# Nanobody replacements against a Nostoc DUF5678 protein

The target is a DUF5678 domain-containing protein from Nostoc.

Target sequence: MGIRKYTNQLSPKLATTGYIKRARQIYERLYSELVKHYPGSFVAIEPDSGDYFLNANKALAQQEAKQKHPSRLICTFQVILKEHRQKID

Starting nanobody, numbered sequentially along the chain: QVQLQESGGGLVQAGGSLRLSCAASGRSISSDQVGWFRQAPGKEREFVTAISPDGSGTNYADSVKGRFTISRDNAKNTAYLQMNSLKPEDTAVYYCAGWYIDNGIVNVDDIYWGQGTQVTVSS

Predicted structure:
Amino acid sequence: MGIRKYTNQLSPKLATTGYIKRARQIYERLYSELVKHYPGSFVAIEPDSGDYFLNANKALAQQEAKQKHPSRLICTFQVILKEHRQKID
Amino acid sequence: QVQLQESGGGLVQAGGSLRLSCAASGRSISSDQVGWFRQAPGKEREFVTAISPDGSGTNYADSVKGRFTISRDNAKNTAYLQMNSLKPEDTAVYYCAGWYIDNGIVNVDDIYWGQGTQVTVSS
Repeated sequence: MGIRKYTNQLSPKLATTGYIKRARQIYERLYSELVKHYPGSFVAIEPDSGDYFLNANKALAQQEAKQKHPSRLICTFQVILKEHRQKID
Repeated sequence: QVQLQESGGGLVQAGGSLRLSCAASGRSISSDQVGWFRQAPGKEREFVTAISPDGSGTNYADSVKGRFTISRDNAKNTAYLQMNSLKPEDTAVYYCAGWYIDNGIVNVDDIYWGQGTQVTVSS
């Protein structure tokens, strides 16, 4: 597979909320199952493939996502109850 | 913890200009992406523009391109939105936000937001 590396200073186009918004849409589709079974866990999402990586440990979820998608932006969410969710757009 | 405070909103006639400021406190935001978002009544918050940490990269929503300009002054820990040729459709609460990209990773729960400033454009 073609792999691109990201740096700490990604262009705003790659880091725009459009990319984060797609990741959030994926997260929202998963939410009811995740919050039921894995409250407090972390899900790392790569929004172009739709792949997600779930772990109770944030760094491990992110590590799995980066291992499979080393050149892609990875968006991480914590699985929390709806009434305690922070505003995120 | 970063605190963001927007200012510069108000009532303006169509065709007019406003300049919004987003002042950060608590820590330097010079390593973060900074963006402006807006939310009109009954609508979802939408992306307006963003600027890279060093100011070299900018991105604009199509609806504001050519009329709005984002800038930042890292020495003042502040970002700006210059809004020209304002239209009634630009009426919204404007929010600034910041986020850090760590080796291609964004922790969405760590995105931080200001309280918003109202912009009202009369016809």

All structures and binding effects here come from computation, and only experiments could confirm them.

## N59E, Y100L and G104I

Predicted affinity decreases sharply with N59E, Y100L and G104I. In the starting baseline, binder N59 in CDR2 rests against target T16. In CDR3, Y100 grazes target N8, and G104 shares a backbone hydrogen bond with target I74. A branched isoleucine might strain that pairing, but the mutant cannot be placed reliably, so its contacts are unknown.

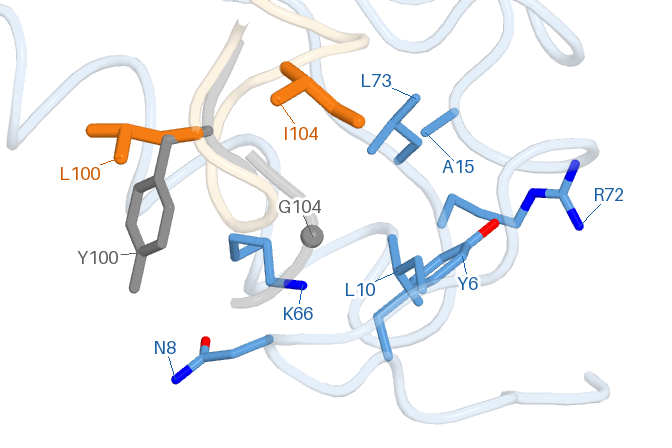
G104I and Y100L are overlaid on the baseline pose near target N8, K66 and L73, with old side chains gray, new ones orange and target residues blue. These views use one predicted model apiece and draw its polar contacts as dashes; the discussion ignores those that don't recur across predictions.

## N103S and I105D

The N103S and I105D mutant is a far poorer predicted binder. Binder N103 originally makes a backbone hydrogen bond to target K66, while I105 lies against target Q62 and K66. No dependable complex emerges, possibly because charged aspartate poorly matches the hydrocarbon portions of those side chains.

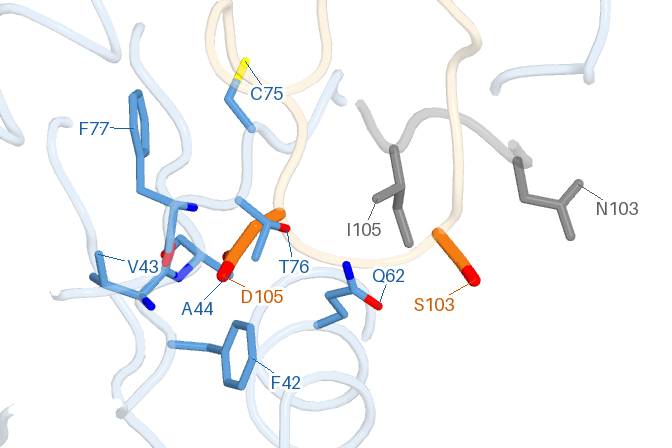
I105D and N103S are superimposed on the baseline pose near target Q62, C75 and T76.

## I101L and I105D

Combining I101L with I105D also underperforms badly in silico. Leucine reshapes the binder side chain touching target A15, and aspartate again replaces the nonpolar contact with target Q62 and K66. The binding mode is unresolved. Suspicion falls on the recurring I105D, although neither mutant isolates it.

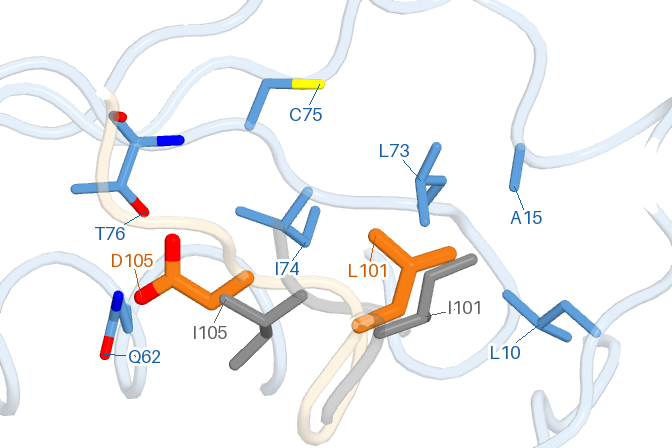
I105D and I101L appear on the baseline pose with target A15, Q62 and L73.

## I105Q and N107V

With I105Q and N107V, predicted affinity drops steeply. Both original binder residues engage target Q62, I105 through packing and N107 through a hydrogen bond. Glutamine is more polar than isoleucine, and valine's side chain cannot hydrogen-bond, so both interactions may suffer. There is no trustworthy pose to check this against.

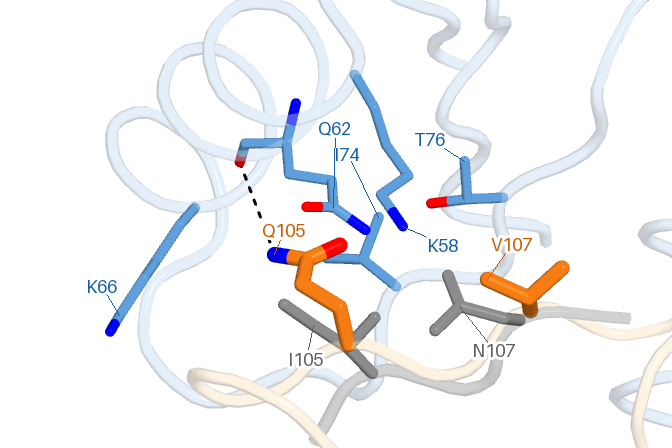
I105Q and N107V are shown beside target Q62, K66 and T76.

## G104D, I105D and V106P

G104D, I105D and V106P give a much poorer predicted binder. In the baseline, binder G104 and V106 pair like a β-strand with the backbone of target I74 and T76, and V106 also contacts target L73. Proline lacks the amide hydrogen used in such pairing, which could help explain why the mutant finds no convincing position.

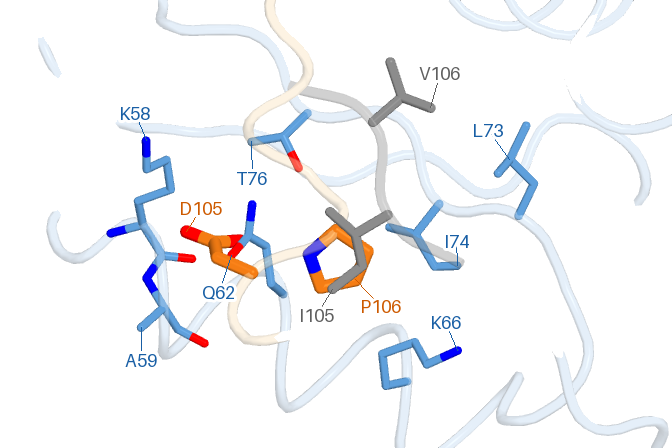
V106P and I105D are laid over the baseline pose near target Q62, L73, I74 and T76.

## I51E and I101V

Predicted affinity increases with I51E and I101V. Binder position 51 has no persistent target contact before or after. The smaller V101 trades packing against target A15 for glancing contacts with L10, T16 and L73.

The nanobody also shifts, bringing its W99 against target T17 and its V106 against target I20. This added helix packing may account for the gain, though neither replacement can be credited alone. Both enter the baseline.

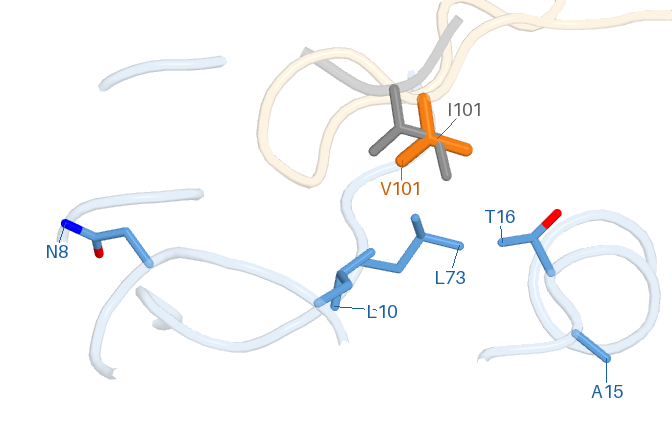
I101V is shown among target L10, A15, T16 and L73.

## N59K, V101I and G104I

This mutant, carrying N59K, V101I and G104I, greatly underperforms the new baseline in silico. Beforehand, binder N59 touches target A15, V101 makes only light contacts, and G104 pairs with target I74. Afterwards the placement is uncertain. G104I again accompanies a large loss, but the added charge at 59 or restored bulk at 101 could contribute.

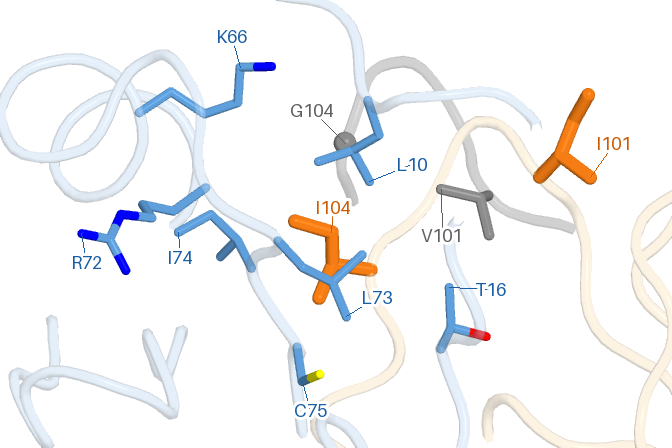
G104I and V101I are overlaid on the baseline pose near target T16, L73 and I74.

## P53D and V108I

A large decrease in predicted affinity follows P53D and V108I. Binder P53 has no lasting target contact, whereas V108 pairs with the backbone of target T76 and leans against F77. The mutant has no reliable pose, and the old contacts do not explain so large a loss.

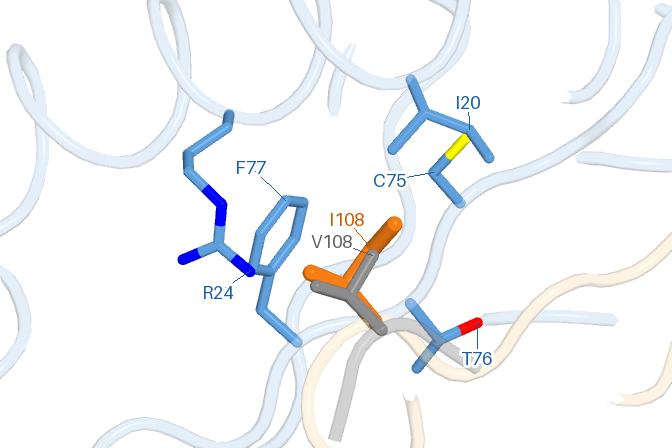
V108I is drawn with target I20, T76 and F77.

## I105L and D109E

I105L with D109E makes a far poorer predicted binder. Leucine moves the branch point of the side chain facing target Q62 and K66. Glutamate lengthens the residue that hydrogen-bonds to the backbone of target Q78. The new contacts are undetermined, but a loss from such conservative replacements suggests that shape or reach matters.

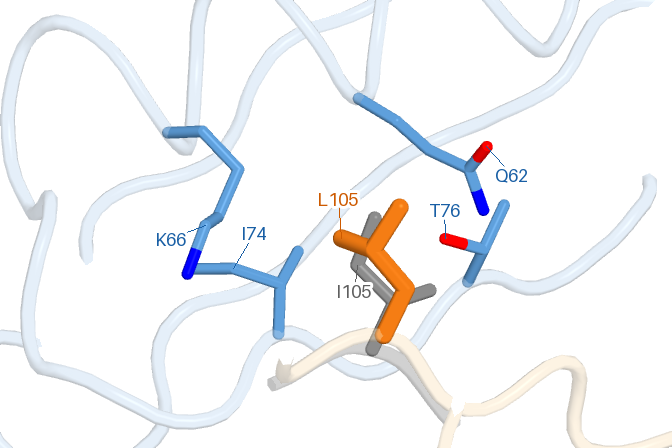
I105L appears beside target Q62, K66 and I74.

## W99F and D109Y

Predicted affinity falls heavily with W99F and D109Y. Binder W99 hydrogen-bonds to target T16 and covers T17 and I20, while phenylalanine is smaller and lacks the indole NH. Tyrosine at 109 may be too bulky to preserve the bond to target Q78. Either replacement could underlie the lack of a well-defined complex.

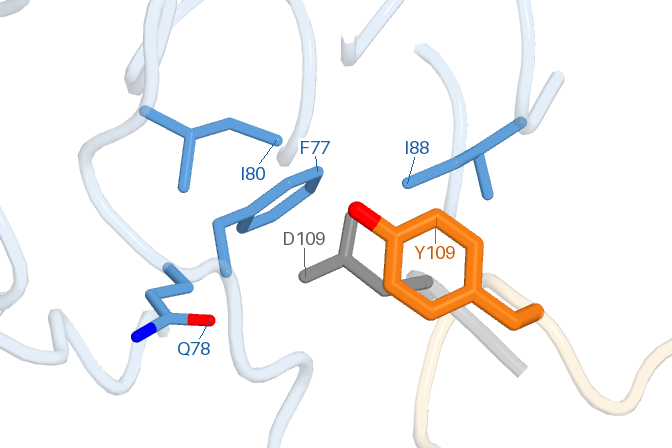
D109Y is shown near target F77, Q78 and I88.

## Q33E, G104Q and V108I

Together, Q33E, G104Q and V108I outperform the baseline in silico, and all are carried forward. In CDR1, E33 rests against target T16, to which Q33 had a hydrogen bond. Binder Q104 keeps the backbone pairing with target I74, adds packing against S71 and R72, and hydrogen-bonds to the S71 backbone. Glycine is therefore not essential at 104.

Binder I108 retains the pairing with target T76 and extends its packing from F77 to I20, C75 and T76, plausibly filling a nonpolar patch more fully. V108I fares badly alongside P53D, so the accompanying replacements evidently matter.

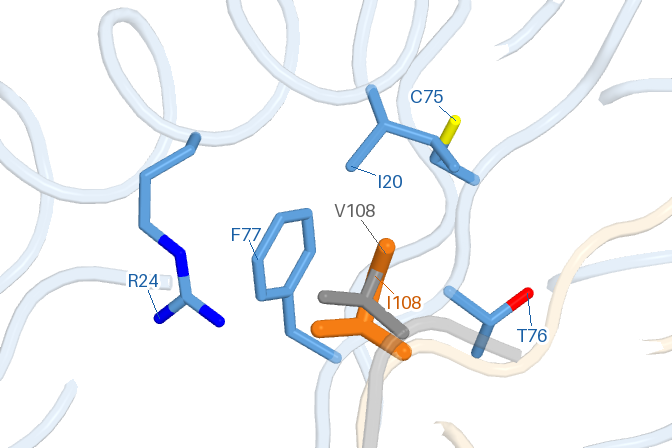
V108I is pictured among target I20, C75, T76 and F77.

## V101Y and I105L

The V101Y and I105L mutant has much lower predicted affinity. Binder V101 only brushes target T16 and L73, and a tyrosine ring might crowd them. Leucine again alters the shape presented to target Q62 and K66. Without a credible pose, both explanations remain tentative.

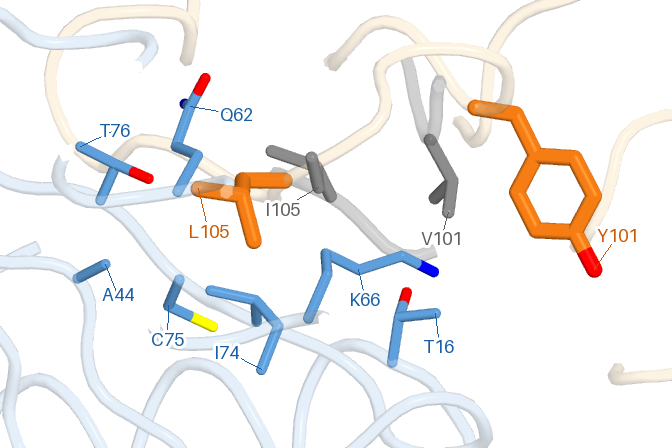
I105L and V101Y are superimposed on the baseline pose near target T16, Q62 and K66.

## V101I and I108E

V101I plus I108E underperforms by a wide margin in silico. Isoleucine adds bulk near target T16 and L73, while glutamate puts a charge where binder I108 meets target I20, C75 and F77. The cost of burying that charge is a plausible cause, though the mutant's geometry is unresolved.

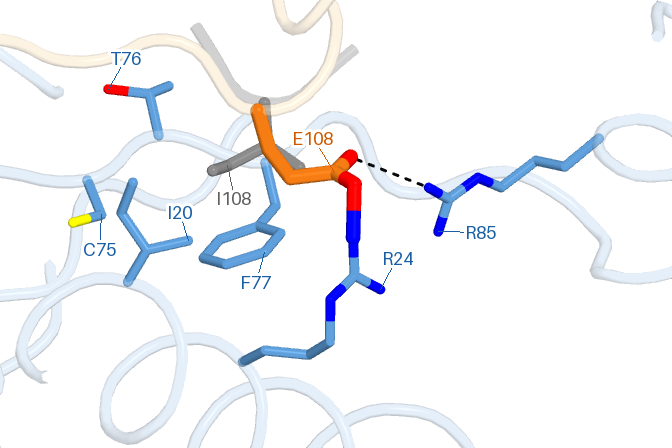
I108E is shown with target I20, R24, F77 and R85.

## P53D and I105V

P53D and I105V yield a better predicted binder, which becomes the baseline. Where proline had no steady contact, binder D53 lies against target K13 and forms a salt bridge with it. Binder S52 gains a hydrogen bond to the K13 backbone, and E33 gains one to the backbone of target T16, plus contact with A15.

Binder V105 keeps target Q62 but loses K66. Binder N103 also loses its bond to K66, and Q104 its contacts with target S71. The gains along the K13 loop may outweigh these losses, and valine preserves isoleucine's nonpolar, β-branched character. This design contains both P53D and V108I, so their earlier loss appears to depend on the surrounding sequence.

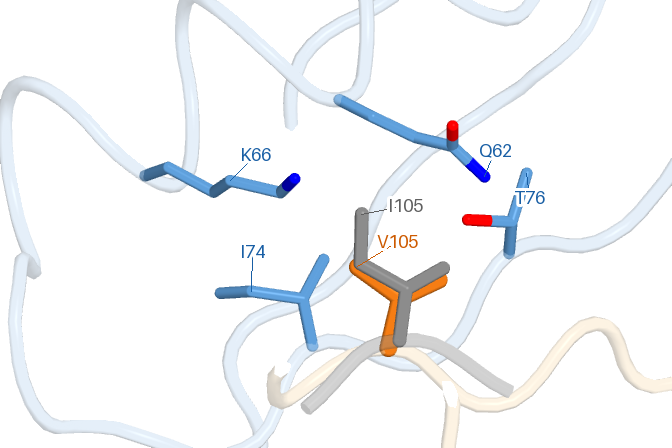
I105V is drawn beside target Q62, K66 and I74.

## D54S and N107K

Predicted affinity decreases greatly with D54S and N107K. Binder D54 sits against target K13, and N107 hydrogen-bonds to target Q62. Removing a negative charge beside K13 and adding a positive one near target K58 could both be unfavorable, but no reliable complex is available to show it.

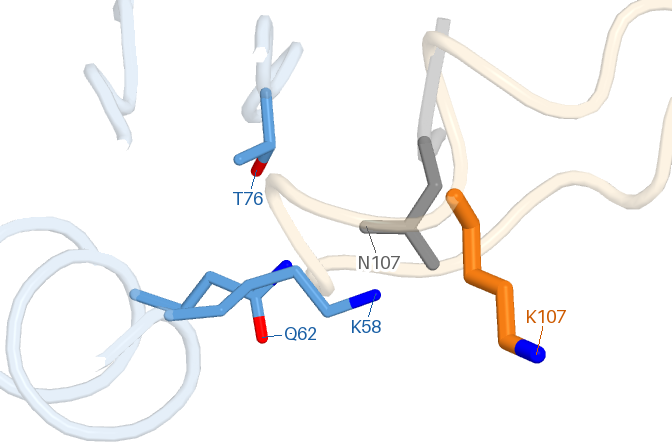
N107K is laid over the baseline pose near target K58, Q62 and T76.

## S52G, N59D and I108Y

The S52G, N59D and I108Y mutant underperforms in silico. Binder G52 loses serine's packing and hydrogen bond with target K13. D59 exchanges a hydrogen bond to the backbone of target A15 for packing against K13 and A15. Y108 keeps its pairing with target T76, hydrogen-bonds to R24 and reaches R85 and I88.

However, the pose shifts. Binder D53 loses its salt bridge, and E33 loses its contact with target A15 and its bond to the T16 backbone. Tyrosine's extra contacts apparently cannot compensate.

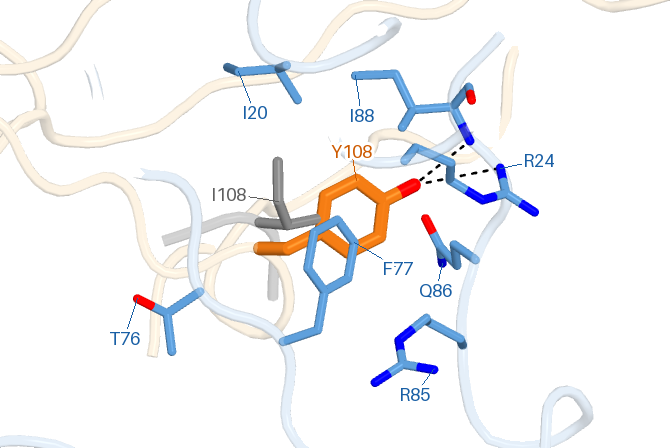
I108Y appears among target I20, R24, F77, R85 and I88.

## The resulting design

The best design carries Q33E, I51E, P53D, I101V, G104Q, I105V and V108I. It is a far better predicted binder than the starting nanobody, with a confidently modelled interface.

Final sequence: QVQLQESGGGLVQAGGSLRLSCAASGRSISSDEVGWFRQAPGKEREFVTAESDDGSGTNYADSVKGRFTISRDNAKNTAYLQMNSLKPEDTAVYYCAGWYVDNQVVNIDDIYWGQGTQVTVSS

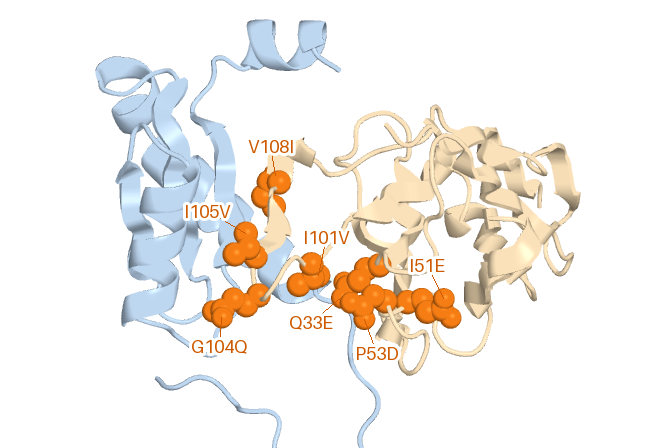
The whole complex shows the target in pale blue and the binder in pale orange, with side chains that differ from the start as orange spheres.

## What this target wants from a binder

The predictions favor a CDR3 strand whose backbone at 104, 106 and 108 pairs with target I74 and T76. Nonpolar V106 and I108 together cover target I20, L73 and F77, while polar Q104 bonds to the backbone of target H69, P70 and R72. Target Q62 appears to suit a β-branched hydrophobe at binder 105 and a hydrogen-bonding asparagine at 107. Binder W99 engages target T16, T17 and I20, and D109 bonds to the backbone of target Q78.

They also favor a polar grip on the target's K13 to T16 loop. Acidic binder D53 and D54 meet the lysine, while E33, S52, S56, G57 and N59 supply hydrogen bonds.

Replacements to avoid, on this evidence, include aspartate, glutamine or leucine at 105, isoleucine at 104, proline at 106, glutamate at 108, and side chains larger than valine at 101. Every mutant combines replacements, so these preferences are inferences that may change with the surrounding sequence.